The target was the Mth938-like domain-containing protein.

Target sequence: MSSQFIKDYKFGKIKINGQTYSNDVILLRKEVHPNWWRERGHSLSKDDLDIVLEYDPDILIIGTGNSGRMSVPQSLTRELNMEVKSYRTNQAVQKYNELLKKDKKIAGAFHLTC

Starting binder sequence: DEIEDFYELLKKQKTAKEAADIAREVAKKNGYSDGNVWYMLHFGYEEYGDKFYLDIKYELFGL

Modelled complex:
């Protein structure tokens, strides 16, 4: 059956390897870092991404929420030394699963609600 | 859209205290965490400029 690392996503929940997470998450390839919290809520900043920066991936996939309400400022993407692609979270999950099949150092930052 | 349905339900309430009770019921029914509800209310204030959502957040979480 499906070998997808991220099994399912719906508003407020993400299922990974039989575990359901109810708060935002950061993924460093297959390592799940739960309870990702942002001080500004819907505006992503470099300070929200410390563990991603330390990991230093080739590409960061950002899930901006089910309704895409988390903004990813262009100034932020210019500050990051990696390829950055953002999508609504349902699409971000699909892209992340696709990239995991490749030999590429990837990270994901997923906002699960609006 | 789950978030817009949430806001519409809260805006039907006369007070932030009543809306907070509804938000608790919605969270329980849907399995939303406190963090989820916090983000949902915070976005309501930031998106629409409606202080009602901050008042609800205060009723639920304090400060």

All structures and effects on binding described here were predicted by a model, and none was measured in a laboratory.

The first step was E4I, after which the binder was predicted to bind far more loosely. In the starting design, E4 on helix 1 formed a salt bridge with target R69. Isoleucine removed the charge needed for that pairing, which may have contributed, although the variant could not be placed reliably on the target. The starting design remained the parent, the design on which the next edit was made.

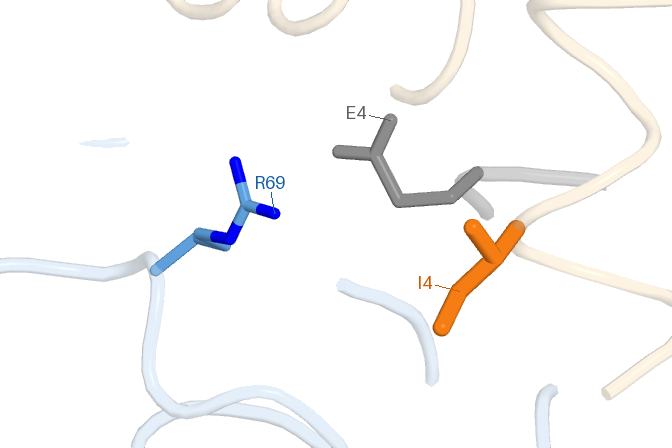
E4I is overlaid on the parent's pose near target R69, with the old side chain in gray, the new one in orange and target residues in blue. Each close-up shows one of several predicted models, with close polar atoms joined by dashes; a bond that most other predictions lack is treated as absent in the text.

E2W seemed to diminish predicted affinity. The binder's E2, also on helix 1, had rested against target F11. Tryptophan might look like a natural partner for that ring, but the model settled on no convincing arrangement for it. Either the added bulk or the lost charge could have been responsible, and the edit was dropped.

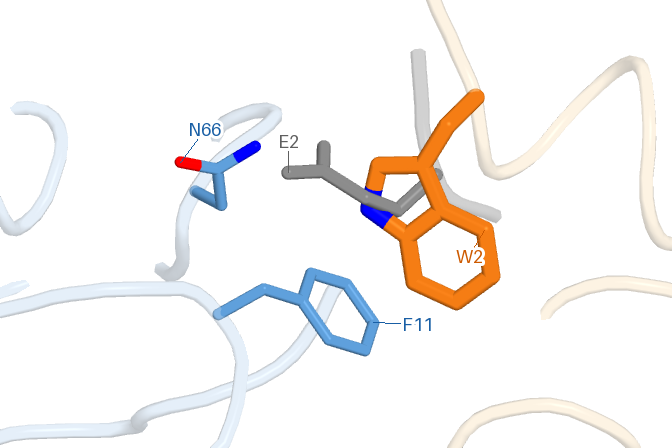
E2W is shown with target F11 and N66.

Predicted engagement of the target by the E2K variant waned sharply. Lysine offered a long, flexible chain that could in principle lie against target F11 as glutamate had, yet no dependable binding mode emerged. Since both replacements removed an acid and the charge reversal cost more, the negative charge at binder position 2 probably mattered. E2 stayed.

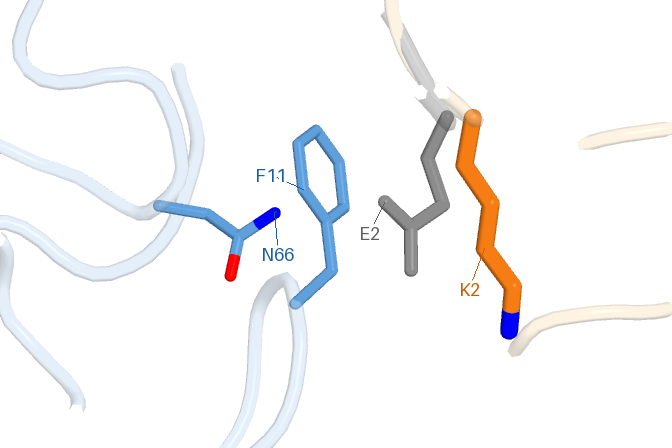
E2K is overlaid on the parent's pose beside target F11 and N66.

In this model, I3W appeared to leave the binder much worse at binding the target. I3 on helix 1 had packed against target F11 and C114, a nonpolar patch suited to an aliphatic side chain. The variant's placement was uncertain, so crowding by the large indole ring was only an inference. The parent kept I3.

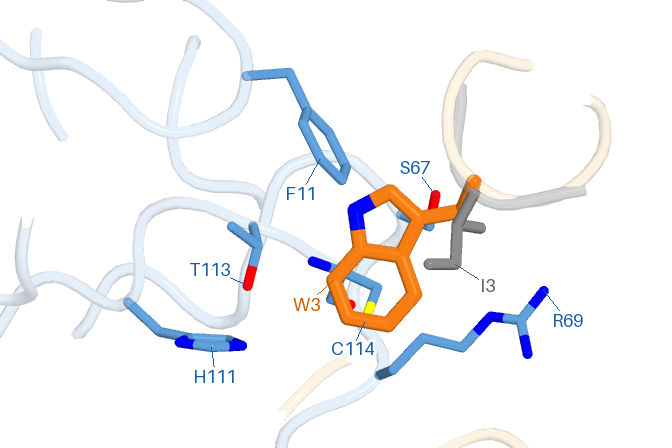
I3W is overlaid on the parent's pose among target F11, R69, H111, T113 and C114.

Relative to the parent, F43Y was expected to bind about the same. F43 on helix 3 lay against target H42, R69 and C114, and tyrosine preserved that packing while adding a hydrogen bond to R69. Meanwhile, the salt bridge from binder E4 to the same arginine disappeared. One polar interaction may simply have been traded for another, and the edit was not carried forward.

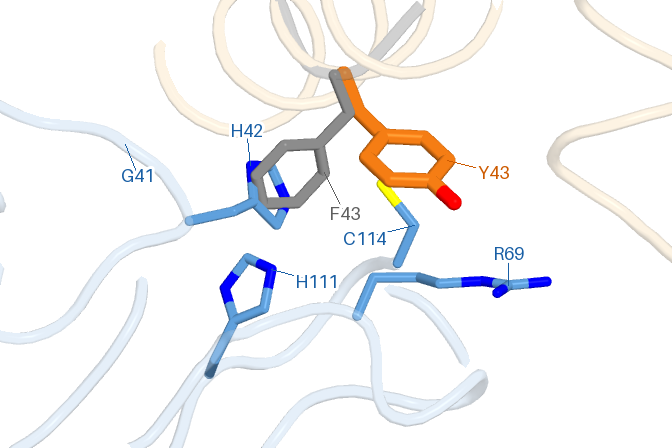
F43Y is shown with target G41, H42, R69, H111 and C114.

After Y39L, the modelled binder likely bound more loosely. Y39 on helix 3 had contacted target W37, R38, G41 and H111 and formed a hydrogen bond to the backbone of R38. Leucine, shorter and without a ring or hydroxyl, presumably could not reproduce that combination, though its own contacts could not be read with confidence. Y39 was retained.

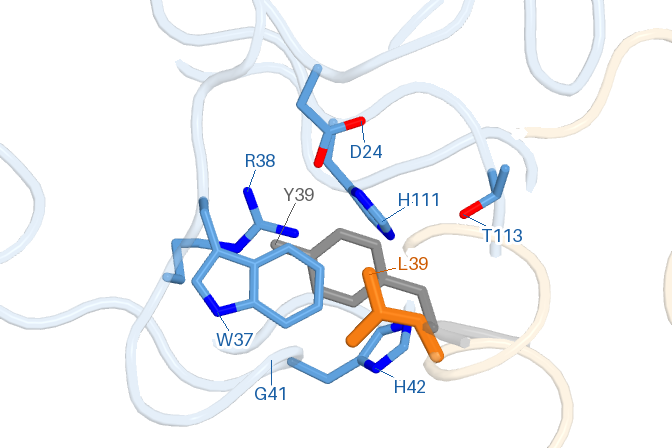
Y39L is shown with target W37, R38, G41 and H111.

I3F seemed to diminish computed affinity greatly. The packing of binder I3 against target F11 and C114 gave way to a complex too uncertain to interpret. Phenylalanine was amply hydrophobic, as tryptophan had been, which suggested that the difficulty lay in the size or flat shape of an aromatic ring. The parent was unchanged.

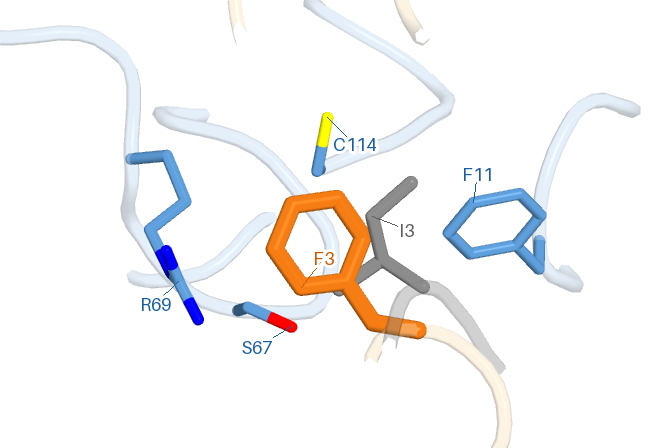
I3F is overlaid on the parent's pose near target F11, S67, R69 and C114.

Engagement of the target by the G35Q variant was predicted to intensify. With no side chain, G35 on helix 3 had only grazed target N23 and W37. Glutamine packed against target N23, D24 and W37 and formed hydrogen bonds to the backbone of target D24 and W36. It apparently filled unused space with an amide, a group able both to donate and to accept hydrogen bonds and so well matched to exposed loop backbone. This variant became the parent.

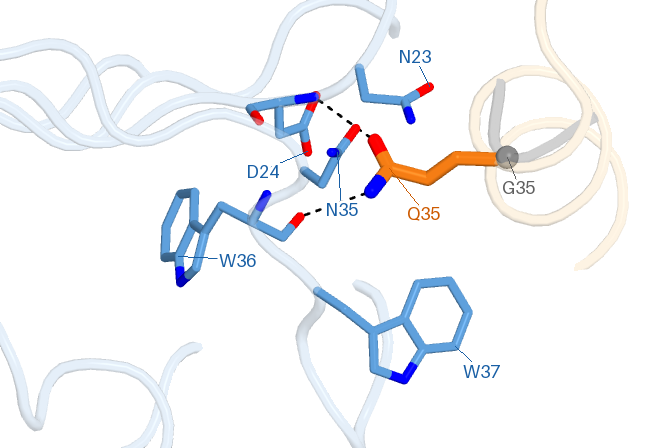
G35Q is shown with target N23, D24, N35, W36 and W37.

In this model, Q35I appeared to make the new parent far worse at binding. Isoleucine's side chain could not supply glutamine's hydrogen bonds to the backbone of target D24 and W36, and no trustworthy pose was found. Merely occupying this site was evidently not enough, and reach and polarity probably both counted. Q35 stayed.

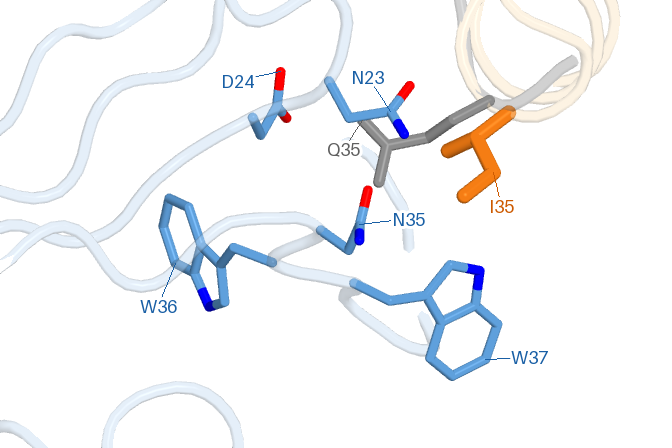
Q35I is shown with target N23, D24, N35, W36 and W37.

Relative to the parent, S33L was predicted to bind much worse. S33, in the binder loop leading into helix 3, had formed a hydrogen bond with target N23. Leucine put a larger, nonpolar group beside that polar residue. The model could not position the variant with any certainty, leaving the lost bond, crowding and a disturbed loop all possible causes. The edit was set aside.

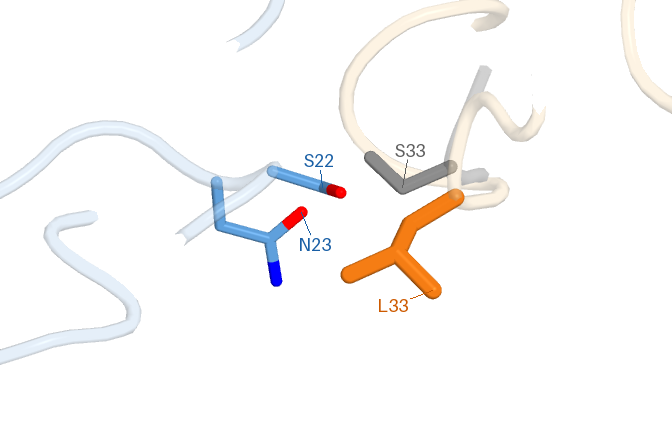
S33L is overlaid on the parent's pose next to target S22 and N23.

After I3L, the binder was predicted to bind more tightly. Where isoleucine had touched target F11 and C114, leucine packed against C114 alone in this structure, and binder M40 on helix 3 gained a contact with C114 as well. Moving the branch point away from the backbone kept the volume the same and may have eased the fit around the cysteine. Leucine's greater preference for helices could also have helped. The parent now carried I3L/G35Q.

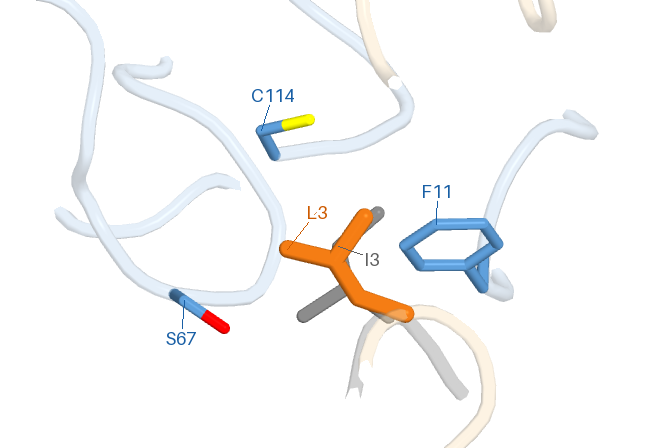
I3L is shown with target F11, S67 and C114.

L3W seemed to reduce modelled affinity. Tryptophan kept the contact with target C114 and reached target R69, while new hydrogen bonds joined binder D1 to target S67 and binder E46 to the backbone of target H42. Binder M40, however, lost its contact with C114. The added interactions did not make a better design, in keeping with the idea that aromatic rings fitted poorly at this position. L3 was kept.

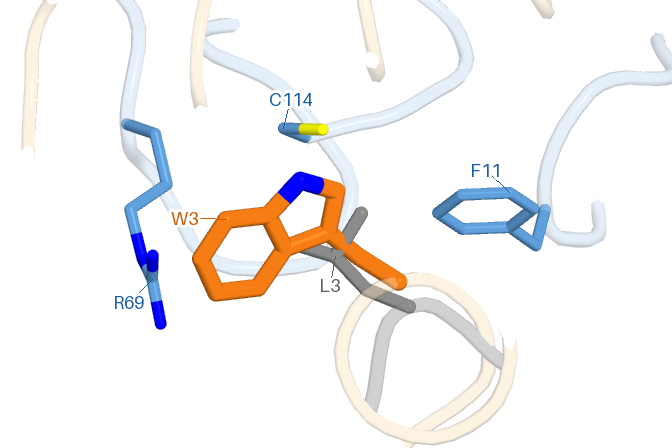
L3W is shown with target F11, R69 and C114.

Computed engagement of the target by the N36W variant fell steeply. N36 on helix 3 had formed a hydrogen bond to the backbone of target S22 and nestled against target T113. No reliable complex was obtained with tryptophan. A site suited to a short amide probably lacked room for an indole, and the parent retained N36.

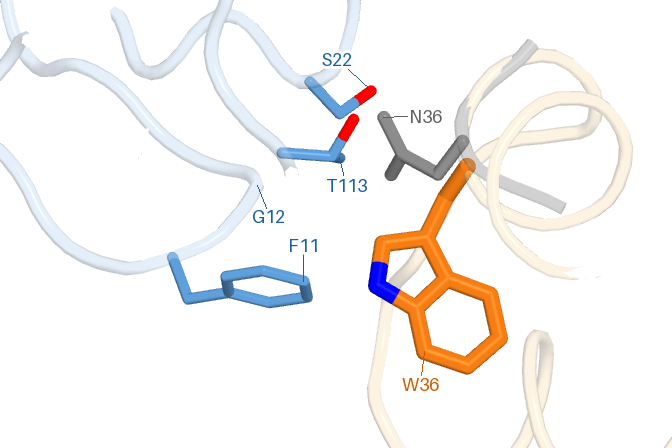
N36W is shown with target F11, G12, S22 and T113.

In this model, W38I appeared to leave the binder better at binding the target. Both the old and the new side chain at this helix 3 position leaned on target W37, and binder M40 lost its contact with target C114, so the contacts did not explain the gain. The result also cautioned against blaming the L3W outcome on that M40 contact alone. The parent became I3L/G35Q/W38I.

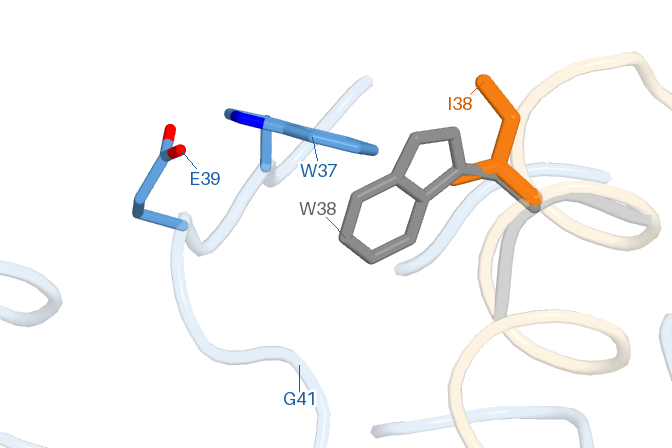
W38I is shown with target W37, E39 and G41.

Relative to this parent, F43Y was predicted to bind about equally well. Tyrosine again matched phenylalanine's packing against target H42, R69 and C114 and added a hydrogen bond to R69. The hydroxyl thus brought no clear benefit in either background, perhaps because bonding to arginine only replaced interactions with water. F43 remained.

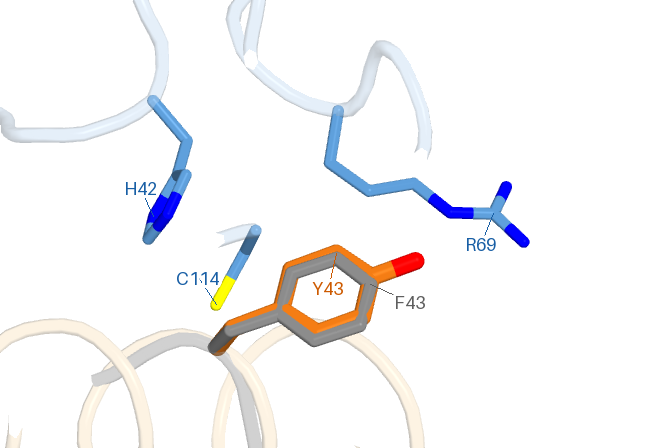
F43Y is shown with target H42, R69 and C114.

After Y32W, the binder was expected to hold the target more loosely. Y32, in the loop before helix 3, packed against target F11, and tryptophan did too. The contacts gave no reason for the decline, beyond showing that the larger ring found no new partner. The edit was not kept.

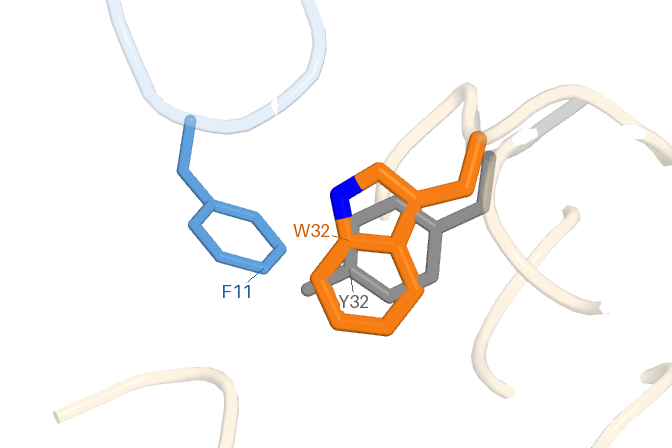
Y32W is shown with target F11.

Predicted engagement of the target by the F43N variant persisted essentially unchanged. Asparagine still touched target C114 but gave up phenylalanine's packing against target H42 and R69. That so much contact could go at no clear cost suggested that the ring contributed less than its footprint implied. With nothing gained, the parent kept F43.

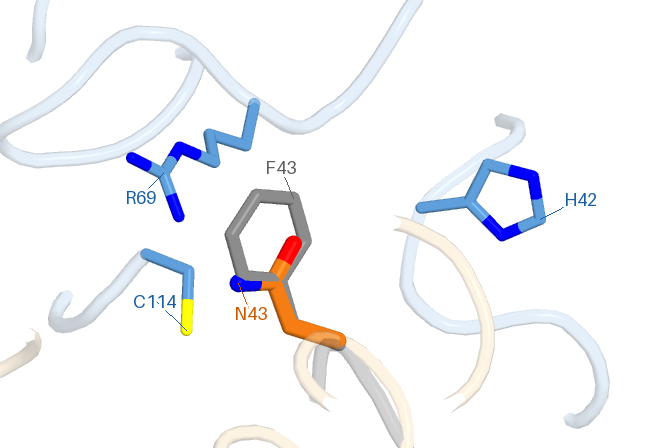
F43N is shown with target H42, R69 and C114.

The best design overall was I3L/G35Q/W38I. It was predicted to bind far better than the starting design, and its interface was modelled with confidence.

Final binder sequence: DELEDFYELLKKQKTAKEAADIAREVAKKNGYSDQNVIYMLHFGYEEYGDKFYLDIKYELFGL

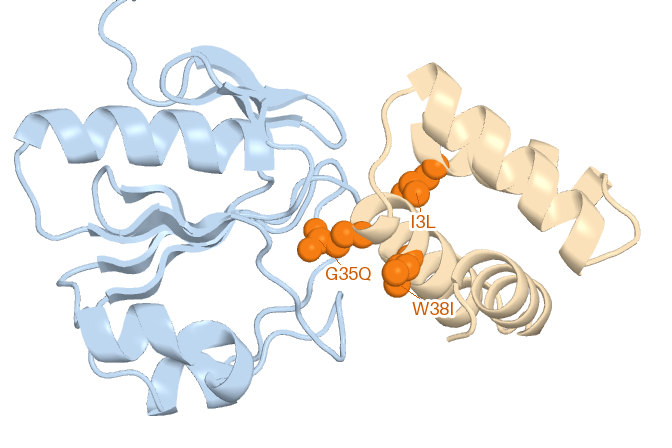
The whole final complex is shown with the target in pale blue, the binder in pale orange and the side chains of I3L/G35Q/W38I as orange spheres.

Taken together, the predictions favored a binder whose helix 3 met the backbone of the target's loops with hydrogen-bonding side chains. That meant glutamine at binder position 35 for target D24 and W36, asparagine at 36 for target S22, and tyrosine at 39 for target R38, with the tyrosine also packing against target W37, G41 and H111. In the preceding binder loop, the small, polar S33 paired with target N23. Every hydrophobic replacement tried at these positions weakened predicted binding.

Around target F11 and C114, the predictions favored nonpolar packing of moderate size. Leucine was the best residue tried at binder position 3 and touched both in the final complex, while binder E2, Y32 and M40 also lay against F11. Tyrosine was preferred to tryptophan at binder position 32, as was isoleucine at 38, beside target W37. Glutamate was preferred at binder positions 2 and 4, although the E4 salt bridge was absent from the final interface and its role remained uncertain. Binder position 43 was tolerant, accepting phenylalanine, tyrosine or asparagine, and binder E46, which formed a hydrogen bond with target H42, was never varied.

The changes to avoid, by these predictions, were aromatic rings at binder position 3, loss of the acids at 2 and 4, and removal of the polar groups at 33, 35, 36 and 39. Extra bulk was no dependable route to affinity, since tryptophan lowered predicted binding everywhere it was introduced.